Mutating a nanobody against a DUF2218 protein

The target is a DUF2218 domain-containing protein from Alphaproteobacteria.

Target sequence: MTDATETQRAVAEVRTAHAKRYMGQLCKHFAHKVPAELEETSGVVRFPFGTLHARAEDDRLILEVEATPENLARIEEVTASHLVRFAFREEIAIDWRPA

Starting nanobody, numbered sequentially along the chain: QVQLVESGGGLVQAGGSLRLSCAASGFTLIPLLEAWYRQAPGKEREWVAAISRFGGTTRYADSVKGRFTISRDNAKNTVYLQMNSLKPEDTAVYYCNVEMLDDYARIIMYWGQGTQVTVSA

This is the structural model for those sequences.
Amino acid sequence: MTDATETQRAVAEVRTAHAKRYMGQLCKHFAHKVPAELEETSGVVRFPFGTLHARAEDDRLILEVEATPENLARIEEVTASHLVRFAFREEIAIDWRPA
Amino acid sequence: QVQLVESGGGLVQAGGSLRLSCAASGFTLIPLLEAWYRQAPGKEREWVAAISRFGGTTRYADSVKGRFTISRDNAKNTVYLQMNSLKPEDTAVYYCNVEMLDDYARIIMYWGQGTQVTVSA
Repeated sequence: MTDATETQRAVAEVRTAHAKRYMGQLCKHFAHKVPAELEETSGVVRFPFGTLHARAEDDRLILEVEATPENLARIEEVTASHLVRFAFREEIAIDWRPA
Repeated sequence: QVQLVESGGGLVQAGGSLRLSCAASGFTLIPLLEAWYRQAPGKEREWVAAISRFGGTTRYADSVKGRFTISRDNAKNTVYLQMNSLKPEDTAVYYCNVEMLDDYARIIMYWGQGTQVTVSA
């Protein structure tokens, strides 16, 4: 937890009826830039600074990020900023918590 | 065009407090992260704290956790670092930092000029 090179995890649950669509947009957006995998209800994006896992449920999108402590803020913000842009027609809440 | 101006540094006795400010201007895009780093003489620059713009979170290095608080005033486009219970080992030049992500998922950083913080025993 205190070692800057050890990874930590954070999770956010985003309430939305559009979880599959947002997950797809998120993974497809980054697939041209970094390694990304997209399945029916799950996706993975592997940034140079950390890994994002996404899982879509009917009423929520579950996001989990893993990175070093310094990079945790970066991957959280990259994820949230893009999701907010994709969700331009609704207000969504993204609250990261330790996993 | 992007400008970051730190202020609030100075000399303070151990156990004291300071509040650093970083006024930002010249952005055409909203930054992803705003952060404070510090560099003591002869040492590498180290991360201290970060505040997200979109995700609503704050993060701290273990060495300052519980003593420092990062915050943002969006109306003033200013980020603050409240430093309490200061120790001589907190002596450093403190730098404001803004991060953006380019089109290739690379981190681009903008830095201020720094403000000196000196904590005397």

Every structure and outcome here is a computed prediction, and nothing has been measured.

Trial 1 makes S52R/G55A/R59K in the nanobody's CDR2, and the variant scores below the starting design. The model places neither version on the target with confidence, so there are no contacts to explain the drop. The starting design remains the current lead.

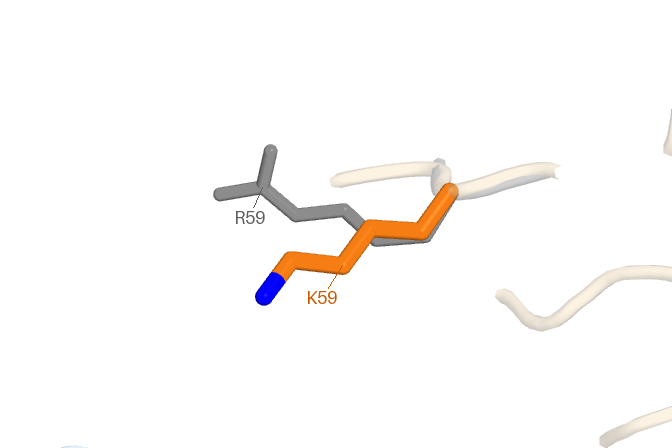
R59K with the old binder laid onto the new pose, old side chain in gray and new in orange; target residues, blue in these close-ups, are too distant to be drawn here. The close-ups each come from a single predicted structure, whose polar contacts are dashed; the text counts only contacts that most of the models share.

Trial 2 tries E99Q in CDR3, and predicted affinity is far higher. A well-defined pose appears, in which Q99 hydrogen bonds to target R74. Glutamine keeps the shape of glutamate but drops the negative charge. Although glutamate might seem the natural partner for an arginine, the target also carries E70, E76 and E77 on this stretch, so a neutral group may be easier to accommodate. E99Q is carried forward.

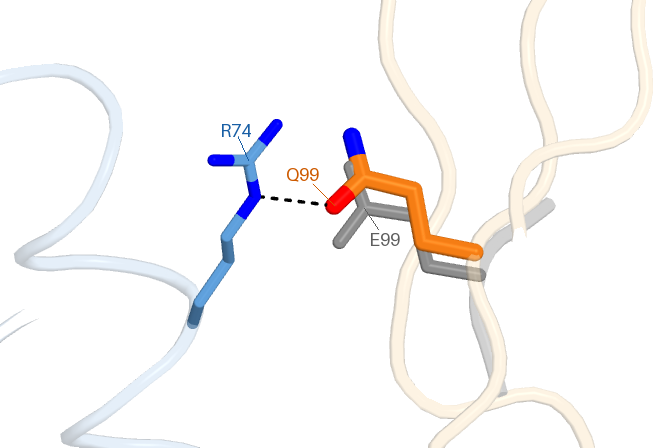
E99Q beside target R74.

In trial 3, the CDR2 mutation R59A leaves the nanobody much less likely to bind, by the model. In the current lead, R59 lies against target L72 and A73 and forms a salt bridge with E76. Alanine has neither the reach nor the charge for this, and the model can no longer settle on a pose. The arginine appears to be an anchor, and it stays.

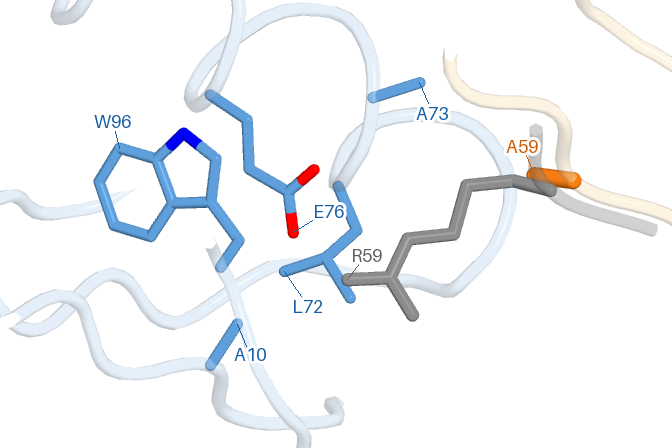
R59A with target L72, A73 and E76 among the residues shown.

Trial 4 combines F54A/G55L/Y104D, the first two in CDR2 and the third in CDR3, and outperforms the current lead in silico. Neither F54 nor G55 had a consistent contact. Now the backbone of A54 hydrogen bonds to target E77, L55 rests on target A80, and the nanobody's S52 gains its own hydrogen bond to E77. D104 only grazes target K33, as the tyrosine did. CDR2 seems to sit more closely on the target's helix, though no single mutation can be credited. All three are kept.

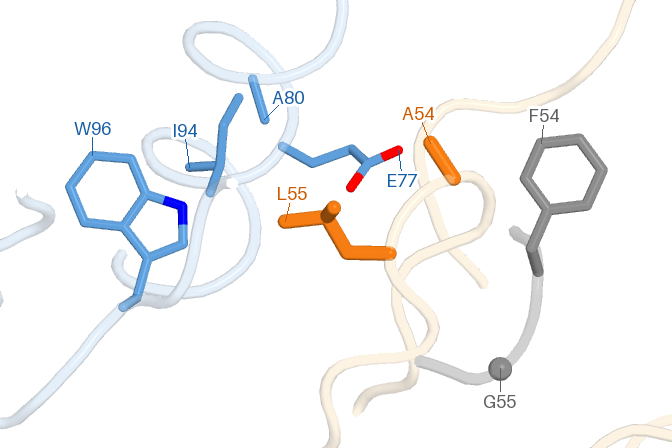
G55L and F54A near target E77 and A80, with the old binder laid onto the new pose.

With L33M in CDR1, trial 5 scores below the current lead. Methionine touches target A73 and R74 just as leucine does, so the contacts do not explain the loss. The more flexible, unbranched chain may simply fill the space less well. L33 is retained.

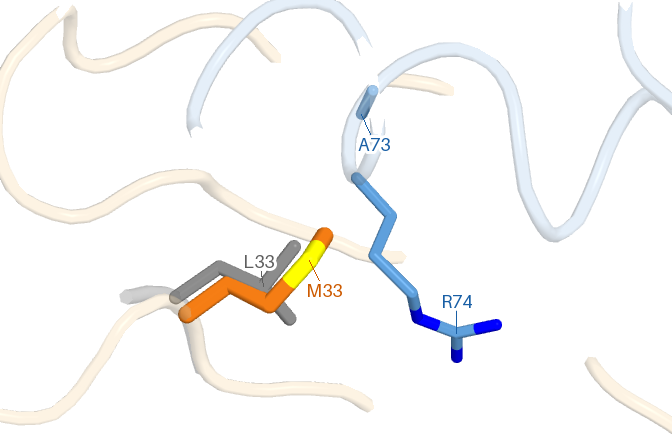
L33M next to target A73 and R74.

Trial 6 makes L32H/L33M in CDR1 together with R59P in CDR2, and predicted affinity is far lower. No reliable pose remains. The current lead's L32 packs against target R74, E77 and V78, and histidine puts a polar ring in its place. Proline removes the salt bridge from R59 to target E76 and constrains the backbone, while L33M was already unfavorable alone. Any of these could contribute, and the set is discarded.

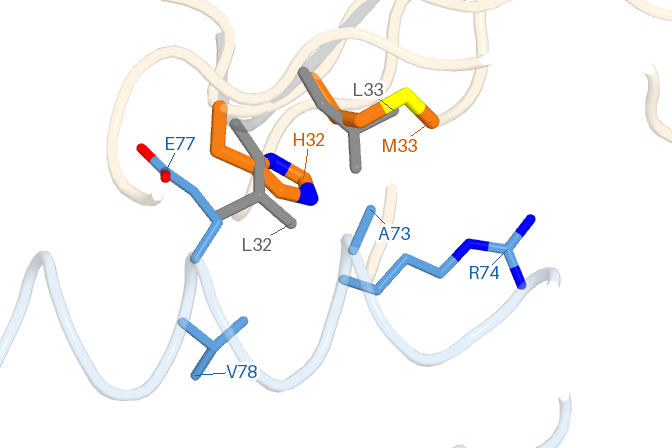
L32H and L33M near target A73, R74, E77 and V78, with the variant laid onto the earlier design's pose.

Trial 7 introduces S52T in CDR2, making the nanobody more likely to bind, by the model. Serine both touched target E77 and hydrogen bonded to it. Threonine preserves this and also packs against target A73. Its extra methyl group probably fills a small gap without sacrificing the hydroxyl. The variant becomes the current lead.

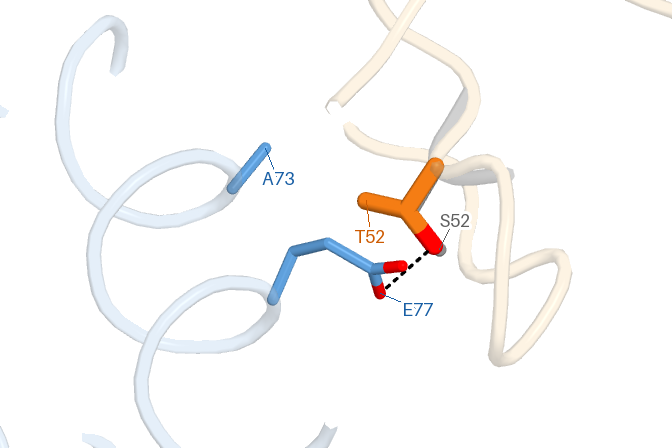
S52T with target A73 and E77.

A105L, in CDR3, is the mutation in trial 8, and it scores about level with the current lead. Alanine touches only target K33, whereas leucine also reaches F30, V34 and F47. This largely hydrophobic patch should suit leucine, yet the wider contact brings no clear benefit. More contact need not mean a better fit, and A105 stays.

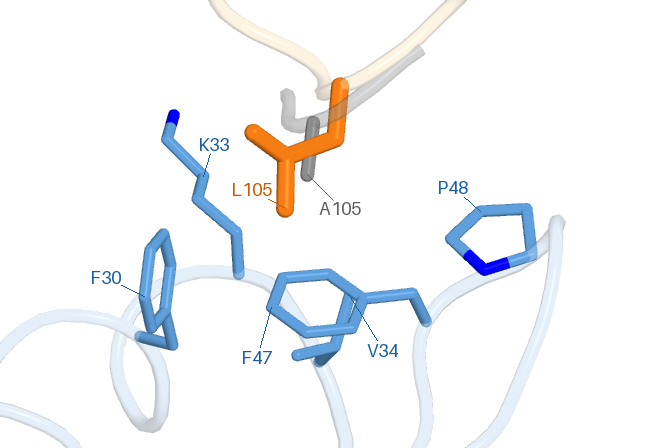
A105L among target F30, K33, V34, F47 and P48.

Trial 9 shortens a CDR1 side chain with L32V and underperforms in silico. Valine still meets target E77 and V78 but falls short of R74. Elsewhere, the nanobody's framework residue Y37 loses a hydrogen bond to R74, while A105 picks up contact with target F30. The looser hold around R74 is a plausible cause, and L32 is retained.

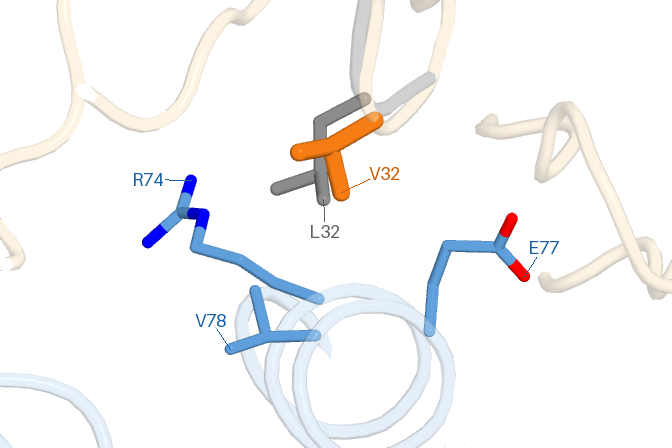
L32V facing target R74, E77 and V78.

In trial 10, A105T leaves predicted affinity essentially unchanged. Threonine extends from target K33 to F30, V34 and F47, as leucine did. Nearby in CDR3, D103 gains packing and a salt bridge with target K33, and D104 hydrogen bonds to target H29, but L101 loses touch with target F49. The gains and the loss may cancel, and the mutation is not adopted.

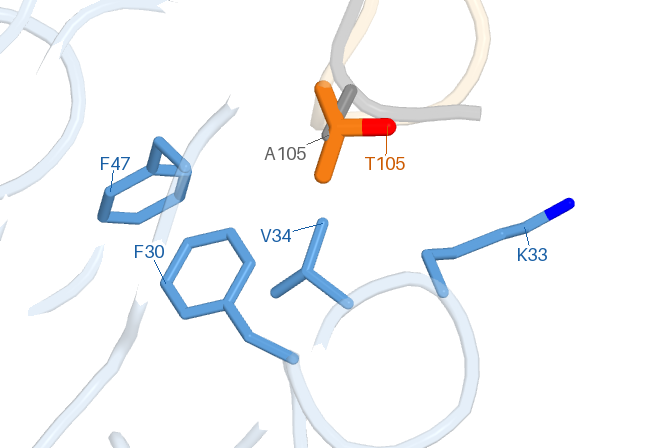
A105T with target F30, K33, V34 and F47.

Trial 11 tests T52I in CDR2, which scores far below the current lead. Threonine packs against target A73 and E77 and hydrogen bonds to the latter, while with isoleucine the model finds no convincing pose. Isoleucine is also branched, but it is larger and has no hydroxyl. The result suggests a tight site that needs a polar partner for E77, so T52 stays.

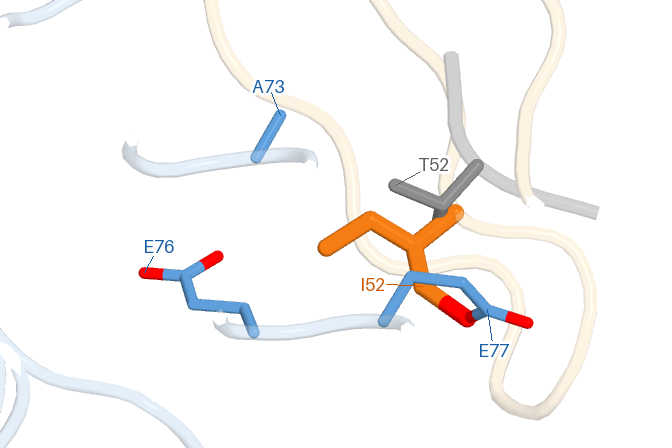
T52I near target A73, E76 and E77.

Trial 12 places L33D in CDR1, and the model finds the variant much less likely to bind. The leucine's packing on target A73 and R74 gives way to an uncertain pose. Aspartate could in principle pair with R74, but it removes hydrophobic surface and brings a negative charge toward an acidic helix. As at nanobody position 99, a nearby arginine seems insufficient reason to use an acid. The mutation is dropped.

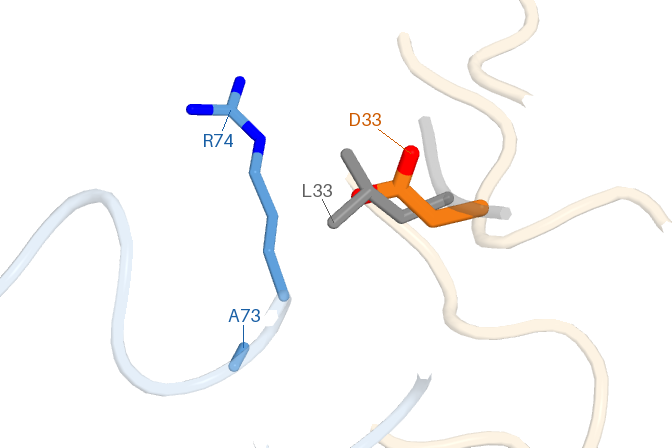
L33D beside target A73 and R74.

Trial 13 makes A105V in CDR3, and predicted affinity is higher. Where alanine met only target K33, valine also packs against F30, V34, F47 and F49. Neither leucine nor threonine reached F49 from this position. Valine has the shape of threonine without the hydroxyl and is more compact than leucine, so the patch seems to reward a side chain that is both small and nonpolar. A105V joins the current lead.

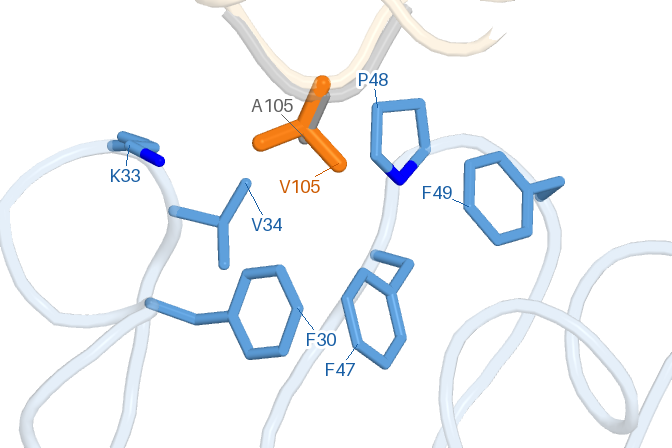
A105V among target F30, K33, V34, F47, P48 and F49.

Trial 14 changes all three CDRs with L29Q/T57I/L101T and scores above the current lead. Position 29 has no lasting contact before or after. T57 only brushed target E76, whereas I57 lies across A73, E76 and E77. T101 gives up the leucine's packing on target F49 and V78.

The neighbors adjust too. L55 gains packing and a backbone hydrogen bond with target E77, and D104 hydrogen bonds to target H82. Lost are the contacts of L33 with target A73 and L55 with target I94, along with the hydrogen bond from Y37 to target R74. A closer fit of CDR2 may outweigh these losses, but the mutations are not tested separately. All three go forward.

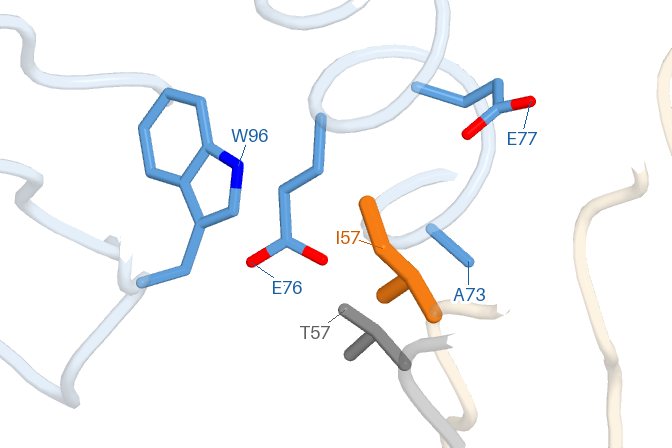
T57I with target A73, E76, E77 and W96.

In trial 15, the CDR3 mutation I107V performs about the same in silico. Isoleucine touches target F49 and R74, and the shorter valine keeps only R74. That contact with F49 apparently matters little by itself. The current lead keeps I107.

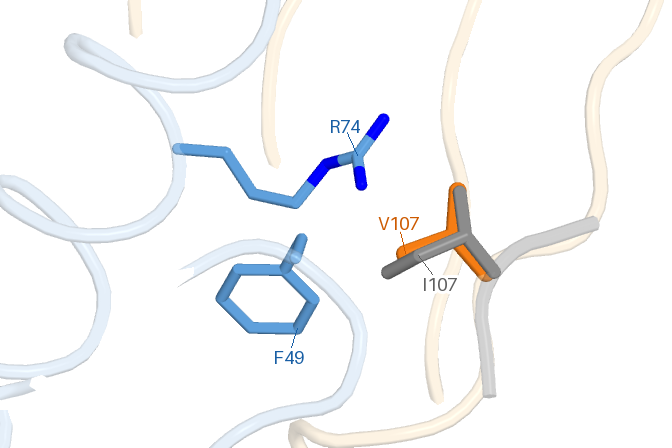
I107V near target F49 and R74.

Trial 16 applies A50E/L55Y/G56M to CDR2 and underperforms by a wide margin in silico. E50 presses on target A73, which alanine only skimmed. Y55 keeps the leucine's interactions with target E77 and A80 and extends to S81 and V84, while M56 lacks even the glycine's faint contact with E77. The contacts alone do not account for such a fall. A partly buried charge at position 50 or lost backbone freedom at 56 could be responsible. None of the three is kept.

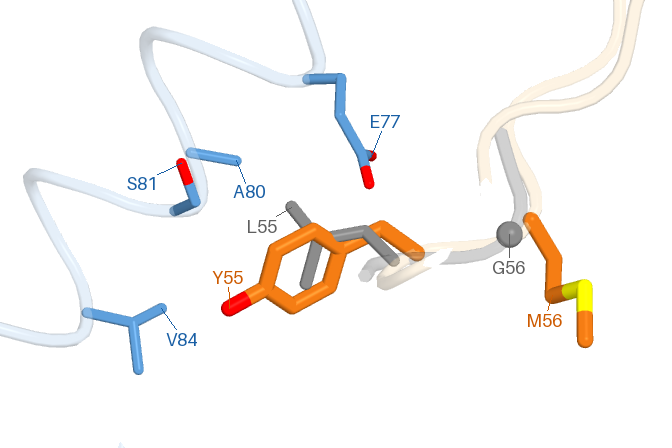
L55Y and G56M with target E77, A80, S81 and V84.

With L32G in CDR1, trial 17 has lower predicted affinity. The leucine's packing against target R74, E77 and V78 shrinks to a glancing contact with E77. The nanobody's L33 regains target A73, but I107 loses target F49. Together with L32V, this suggests that the site needs the full length of leucine, which is retained.

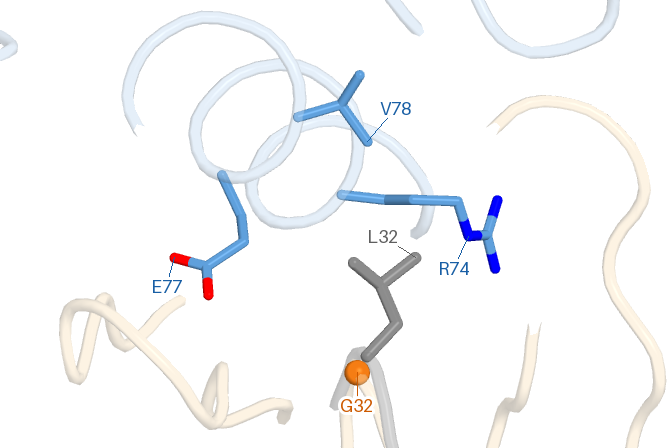
L32G near target R74, E77 and V78.

Trial 18 makes A50G/L55F/I57T in CDR2 and scores well below the current lead, a large drop. G50 loses the alanine's light touch on target A73. F55 covers target A80, S81 and V84 but gives up both packing and the backbone hydrogen bond with E77. T57 barely reaches target E76, where isoleucine spanned A73, E76 and E77.

There are gains elsewhere: L33 meets target A73, the R53 backbone hydrogen bonds to target E77, and D104 bonds to target H29. They presumably cannot offset the lost CDR2 packing, though the blame cannot be divided among the mutations. The set is not adopted.

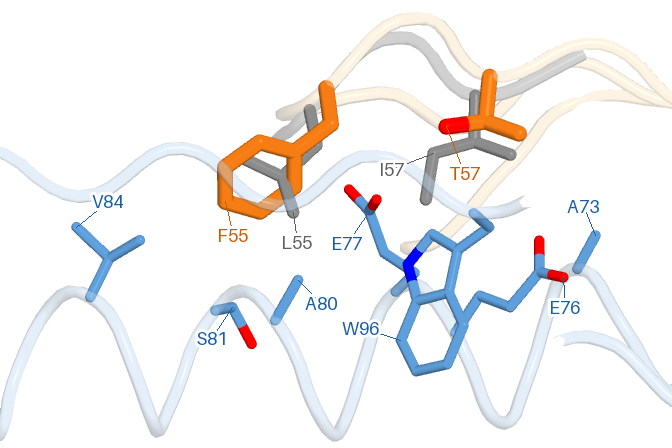
L55F and I57T with target residues including A73, E76, E77, A80, S81 and V84.

Trial 19 tries R59I in CDR2, and by the model the variant is far less likely to bind. Isoleucine still touches target L72, but the arginine's contact with A73 and salt bridge with E76 are gone, and the nanobody's I107 loses target F49. As with R59A, the likely lesson is that a nonpolar side chain cannot replace a long, positively charged one here. R59 stays.

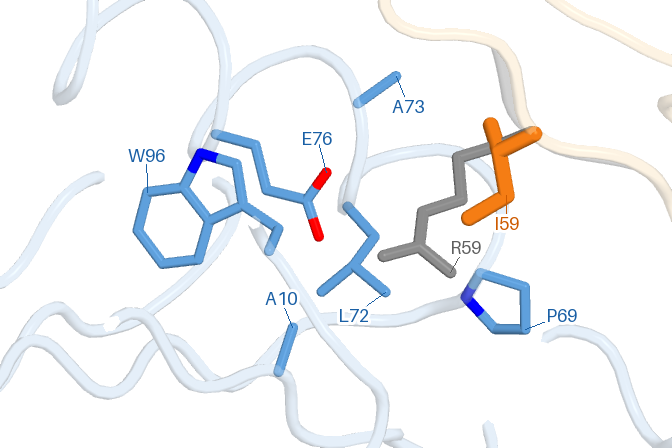
R59I with target P69, L72, A73 and E76 among the residues shown.

The best design overall is the one from trial 14, carrying L29Q/S52T/F54A/G55L/T57I/E99Q/L101T/Y104D/A105V. It scores far above the starting design, and its interface is predicted with confidence.

Final sequence: QVQLVESGGGLVQAGGSLRLSCAASGFTQIPLLEAWYRQAPGKEREWVAAITRALGITRYADSVKGRFTISRDNAKNTVYLQMNSLKPEDTAVYYCNVQMTDDDVRIIMYWGQGTQVTVSA

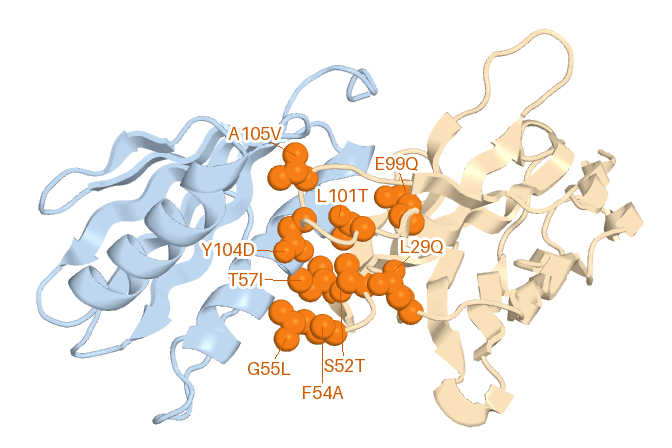
The final complex, with the target in pale blue, the nanobody in pale orange and side chains that differ from the start as orange spheres.

The predictions favor a binder that grips the target helix running from P69 to H82. On the nanobody, this calls for a long positive side chain at 59 to pair with target E76, a small hydroxyl-bearing one at 52, preferably threonine, for target E77, and neutral glutamine at 99 for target R74. Leucines at 32 and 33 pack against R74, with L32 also covering E77 and V78. I57 and L55 extend the packing from target A73 to A80, and the backbone at 54 and 55 bonds to E77, although these residues were only tested in combinations.

Beside the helix, the model favors compact, hydrophobic valine at 105, which in the final complex rests on target K33, V34 and P48. In CDR3, D103 contacts target K33 and D104 contacts H82, while position 107 accepts isoleucine or valine. Framework residues complete the interface, with Y37 at target E70, W47 at P69 and E70, and D62 at T2.

The predictions argue against acids at nanobody positions 33 and 99, methionine at 33, shortening L32, a bulky nonpolar residue at 52 and giving up R59. Aromatics at 55 and changes to A50 appear only in combinations that fare poorly, so they warrant caution. Throughout, the model favors side chains matched in size and polarity to their site over those that merely touch more of the target.